Side-chain replacements in a nanobody against IpgC

The target was the chaperone protein IpgC from Shigella flexneri, with the sequence: MSLNITENESISTAVIDAINSGATLKDINAIPDDMMDDIYSYAYDFYNKGRIEEAEVFFRFLCIYDFYNVDYIMGLAAIYQIKEQFQQAADLYAVAFALGKNDYTPVFHTGQCQLRLKAPLKAKECFELVIQHSNDEKLKIKAQSYLDAIQDIKE

The starting binder was this nanobody, numbered sequentially along its chain: QLQLVESGGGLVQAGGSMRLSCAASGSVNSGIMGWHRQAPGKQRELVAAIFLEEIYYDDSVKGRFTISRDNTKNTVYLQMNSLKVEDTAVYYCAREVLRFGDNTIYWGQGTQVTVSS

All structures and binding outcomes described here came from computational prediction, and none was measured.

Trial 1 introduced L52->M/L98->V into the binder, and predicted binding was greatly reduced. In the starting design, L52 in CDR2 lay against target S41, Y42 and D45, while L98 in CDR3 rested on target Y44 and hydrogen-bonded through its backbone to target Y40. The variant could not be placed reliably on IpgC. Flexible methionine or shorter, branched valine may have fitted poorly, but their effects could not be separated.

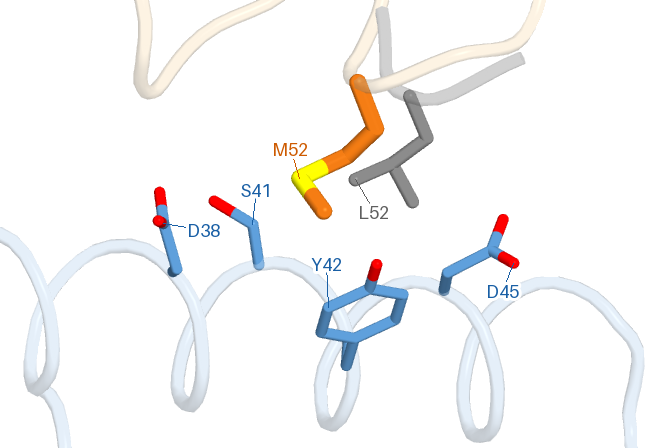
L52->M is shown near target D38, S41, Y42 and D45, with the old side chain gray, the new one orange and target residues blue. The close-ups each come from a single predicted structure, whose polar contacts are dashed; the text goes by what most predictions agree on, which may be fewer bonds.

Trial 2, L98->M/F100->M, scored far below the starting design. Binder F100 had been nestled among target Y40, Y44, Y47, F59, M74, G75 and A78, an aromatic and nonpolar pocket well suited to a phenyl ring. No dependable binding geometry emerged for the variant. Methionine is hydrophobic but lacks a flat, rigid face, a plausible cause of the loss, although L98 was also replaced.

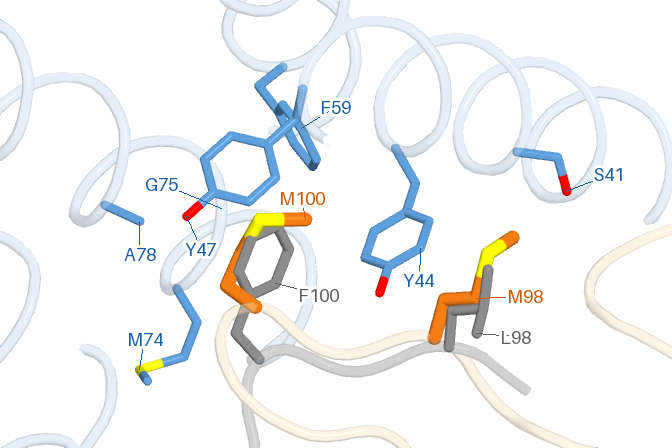
L98->M/F100->M is shown with target S41, Y44, Y47, F59, M74, G75 and A78.

In trial 3, S30->N/L98->S gave much lower predicted affinity. Binder S30 in CDR1 had touched target D37 and hydrogen-bonded to target D38. The new complex was too uncertain for its contacts to be read. A small, polar serine at position 98 would probably cover target Y44 less well than leucine, though the larger asparagine may also have interfered. The starting design remained the running best.

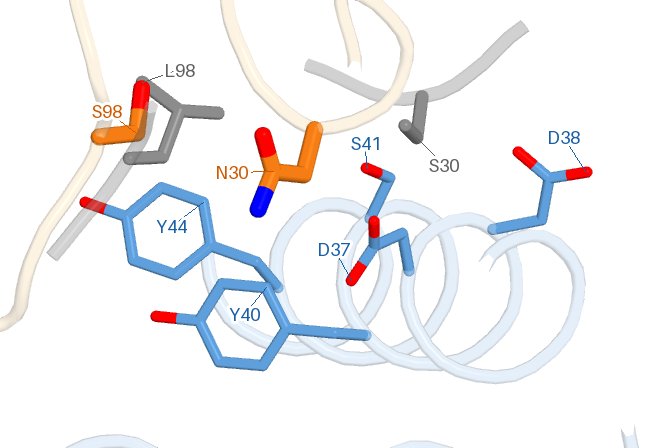
S30->N/L98->S is shown with target D37, D38, Y40, S41 and Y44.

Trial 4 tested V28->R/S30->T, and predicted binding was improved. Binder V28 had made no consistent contact, whereas R28 lay against target D34. Binder T30 still touched target D37 but gave up the hydrogen bonds to target D38, and the backbone of binder G31 lost its bond to target S41. A positive charge beside this acidic stretch may have outweighed those losses, although neither replacement was tested alone. Both were carried forward.

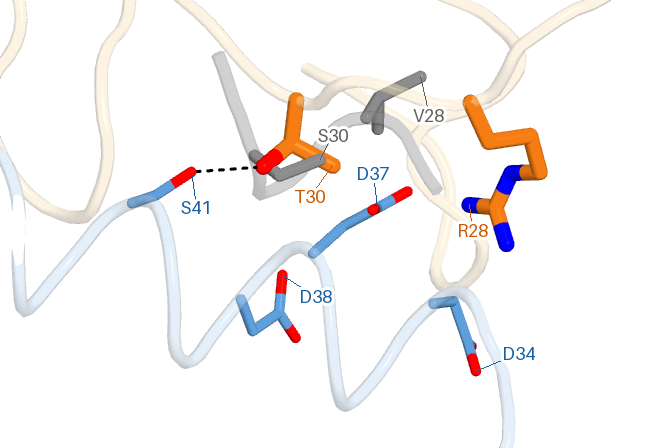
V28->R/S30->T is shown with target D34, D37, D38 and S41.

Trial 5, I32->W/I105->L, was predicted to be roughly neutral. Neither binder position engaged the target consistently, before or after replacement. Elsewhere, binder N29 gained a backbone hydrogen bond to target D37 and both touched and hydrogen-bonded to target D71. These additions brought no clear advantage, and the pair was not kept.

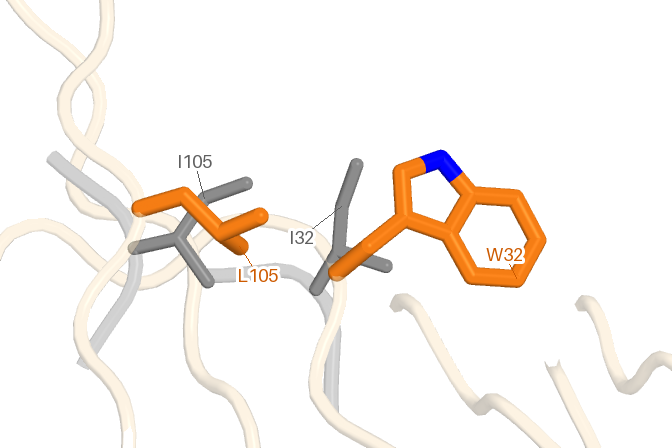
I32->W/I105->L is shown, with no target residue near enough to draw.

Trial 6 made I105->L alone and left predicted binding essentially unchanged. The two side chains are hydrophobic isomers, and neither had a lasting contact with IpgC. Binder R28 gained a salt bridge to target D37, binder N29 a hydrogen bond to target D71, and binder F51 a contact with target M1. Modelled contacts could evidently shift without moving the outcome, and I105 was retained.

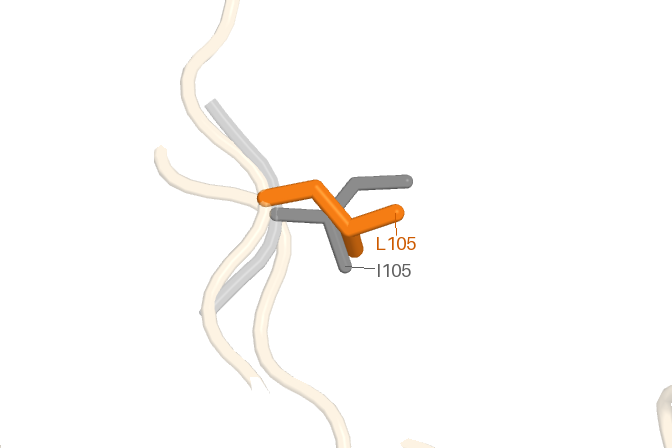
I105->L is shown with the old binder laid onto the new pose and no target residue close enough to draw.

In trial 7, L52->E/E54->D greatly underperformed the running best in silico. Binder E54 had formed a salt bridge with target K49 while lying close to the like-charged target D45, which binder L52 also touched. The variant had no well-defined placement. Glutamate at position 52 may have added repulsion from target D45, and the shorter aspartate may have struggled to reach the lysine. Both replacements were discarded.

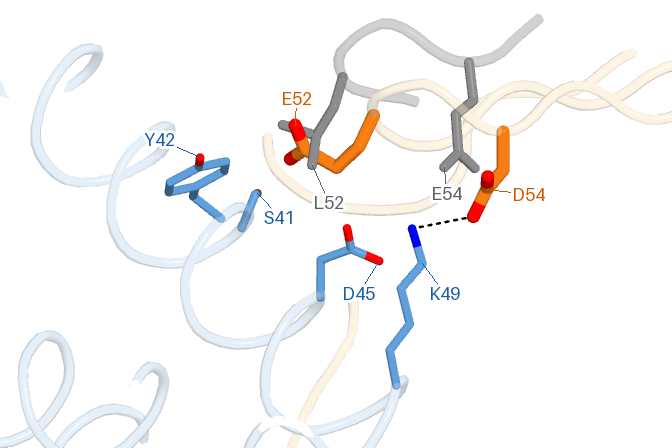
L52->E/E54->D is shown with target S41, Y42, D45 and K49.

Trial 8, I32->W/M33->Q, gave slightly higher predicted affinity and became the running best. Neither CDR1 position held a steady contact in either form, but binder N29 acquired the same interactions with target D37 and D71 as in trial 5. An indirect effect on the loop's shape was possible. Because those interactions had earlier accompanied a neutral result, however, they did not by themselves explain the small gain.

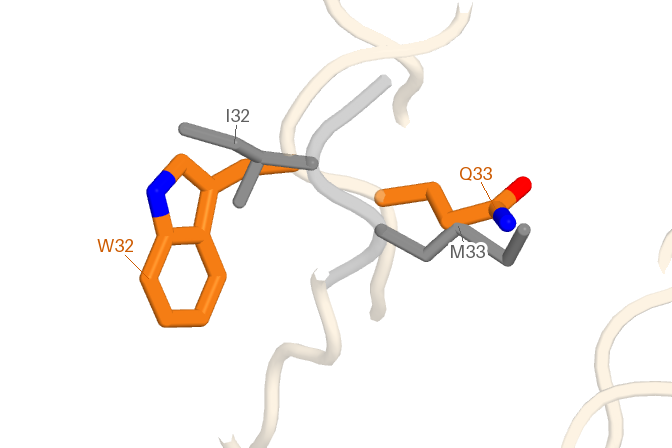
I32->W/M33->Q is shown, with no target residue within drawing distance.

Trial 9 combined F51->Y/F100->N and was predicted to be strongly deleterious. Binder Y51 stayed against target D45 and hydrogen-bonded to the backbone of target S41. Binder N100 bonded to the backbone of target D71 but, of the pocket that had surrounded phenylalanine, touched only M74. Together with trial 2, this suggested that the pocket favored a large nonpolar ring, although a cost from Y51 could not be excluded.

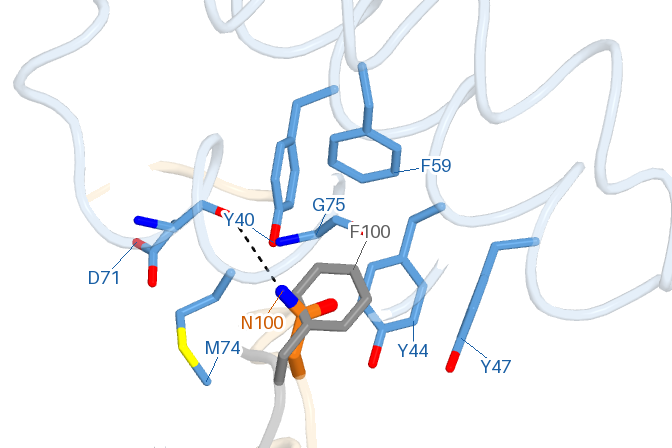
F100->N is shown with target Y40, Y44, Y47, F59, D71, M74 and G75.

With R28->N/N29->I, trial 10 scored far below the running best. Binder R28 had by then been paired with target D33, and N28 lost that salt bridge and only grazed target D37. Binder I29 still lay against target Y40 and D71 but lacked the hydrogen bonds of N29. Binder T30, L52 and R99 also lost interactions, while new contacts appeared near the target's N-terminus. Removing charge and polarity from CDR1 may have unsettled the wider interface.

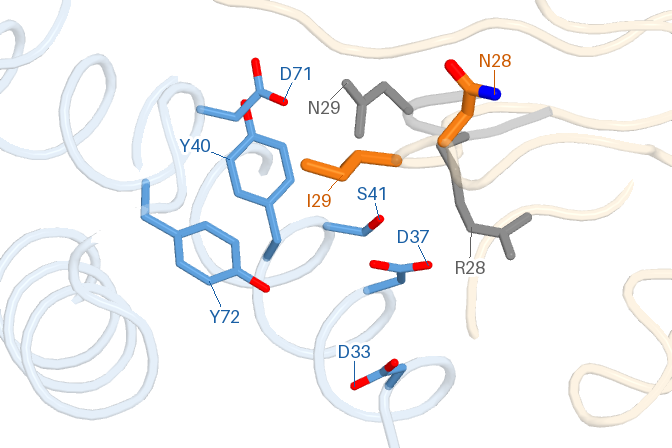
R28->N/N29->I is shown with target D33, D37, Y40, S41, D71 and Y72.

Trial 11 introduced N29->F/R99->G, and predicted binding was sharply reduced. Binder F29 touched target Y40, D71 and Y72 without the former hydrogen bonds. Binder G99 preserved the backbone bond to target Y44 but lost the salt bridge to target D71, which paired with binder R28 instead. Framework residues R69 and N71 of the binder also lost their hold on target D38. The added ring apparently could not make up for the missing polar interactions.

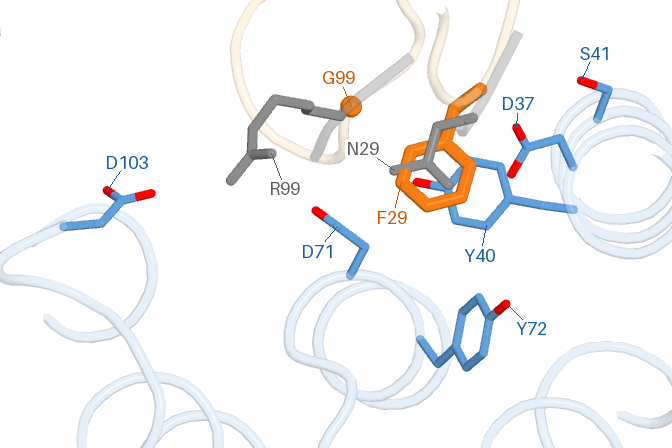
N29->F/R99->G is shown with target D37, Y40, S41, D71, Y72 and D103.

In trial 12, W32->I/E53->G scored about level with the running best and was not adopted. Binder position 32 still had no regular partner. Binder E53 had leaned on target Y42 and hydrogen-bonded to it, whereas glycine scarcely reached it. The contact of binder L52 with target D45 and the salt bridge of binder R99 with target D71 also disappeared. Neither W32 nor E53 seemed essential, unless their replacements had offsetting effects.

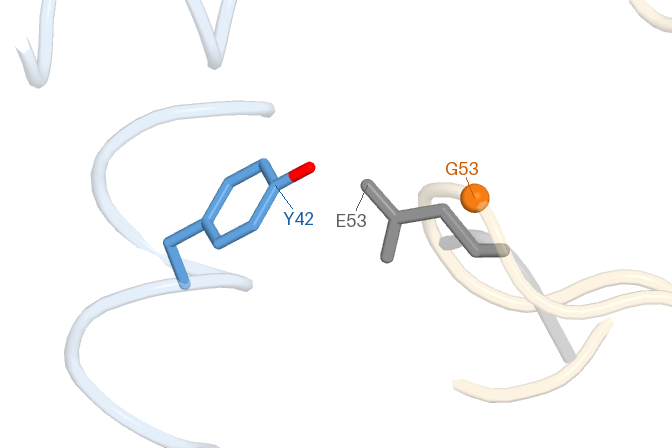
E53->G is shown with target Y42.

Trial 13, L98->R/R99->G, had far lower predicted affinity. Binder R98 maintained leucine's interactions with target Y40 and Y44 and added a salt bridge to target D45. Target D71 again traded binder R99 for R28, and it lost its contacts with binder N29. Since the R99 salt bridge had vanished harmlessly in trial 12, its loss alone was a doubtful explanation. Glycine may also have loosened CDR3, or arginine may have suited position 98 poorly.

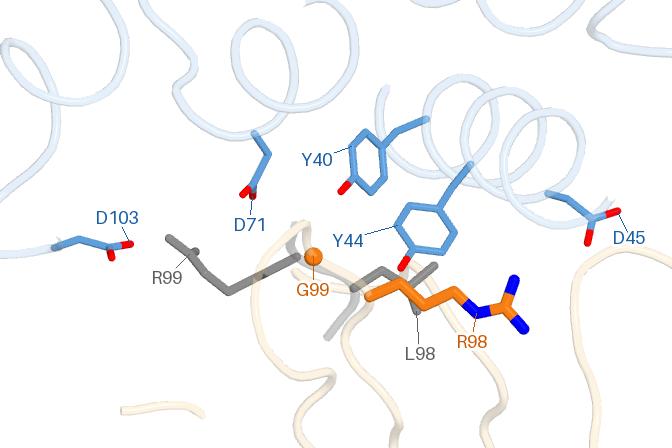
L98->R/R99->G is shown with target Y40, Y44, D45, D71 and D103.

Trial 14 tested E53->Y/R99->N, which underperformed in silico by a wide margin. Binder Y53 lay against target Y42 without a hydrogen bond. Binder N99 made only glancing contact with target Y44, losing both the backbone bond to it and the salt bridge to target D71. Binder N29 and T30 also lost hydrogen bonds to target D37. Given the earlier tolerance of glycine at position 53, the replacement of R99 was the likelier cause.

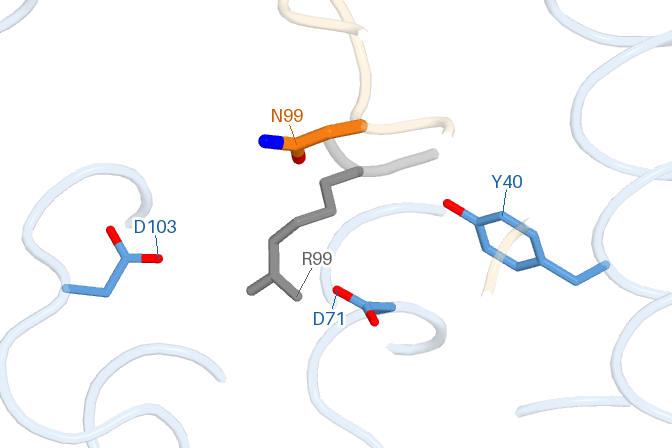
R99->N is shown with target Y40, D71 and D103.

Trial 15 applied I105->L to the running best, which now carried W32 and Q33, and predicted binding was about unchanged. Neither side chain settled against IpgC, and binder N29 merely lost some packing against target D71. As in trial 6, the position seemed indifferent to this conservative exchange, which was not kept.

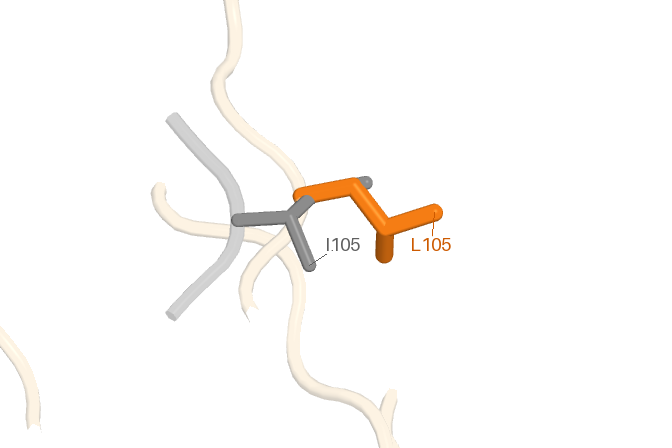
I105->L is shown, with no target residue near enough to draw.

In trial 16, Y56->K outperformed the running best in silico and was retained. The gain belonged to this single CDR2 replacement, yet neither tyrosine nor lysine made a persistent target contact, so the contacts did not explain it. One possibility was that an added positive charge, close in sequence to binder E53 and E54, eased long-range repulsion from the acidic target surface.

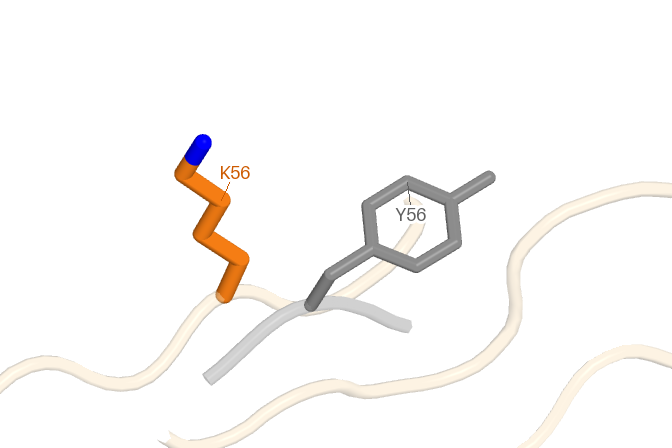
Y56->K is shown, with no target residue within drawing distance.

The best design overall came from trial 16 and carried V28->R/S30->T/I32->W/M33->Q/Y56->K. It scored far above the starting design, and its interface was predicted with confidence. Its sequence was: QLQLVESGGGLVQAGGSMRLSCAASGSRNTGWQGWHRQAPGKQRELVAAIFLEEIKYDDSVKGRFTISRDNTKNTVYLQMNSLKVEDTAVYYCAREVLRFGDNTIYWGQGTQVTVSS

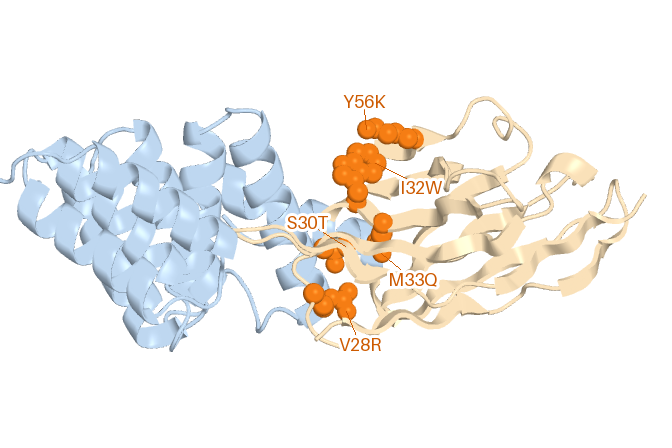
The whole final complex is shown with the target pale blue, the binder pale orange and the side chains that differ from the start as orange spheres.

Taken together, the predictions favored a CDR3 with leucine at position 98 against target Y44, arginine at 99 beside target D71, and phenylalanine at 100 in the pocket formed by target Y40, Y44, Y47, F59, M74, G75 and A78. In CDR1 they favored positive or hydrogen-bonding side chains, with binder R28, N29 and T30 gathered around target D37 and N29 also bonding to target D71. Binder framework residues R69 and N71 added polar contacts to target D38. In CDR2, the binder's hydrophobic F51 and L52 covered target S41 and D45, its E54 paired with target K49, and lysine was preferred to tyrosine at position 56.

The predictions disfavored variants that removed the ring from binder position 100, replaced binder L52, L98 or R99, or made position 29 hydrophobic, although each such change was tested only alongside another. Position 105 accepted leucine, and positions 32 and 53 showed some latitude. The favored binder kept its nonpolar core contacts intact and met the surrounding aspartates of IpgC with positive charge and hydrogen-bond donors.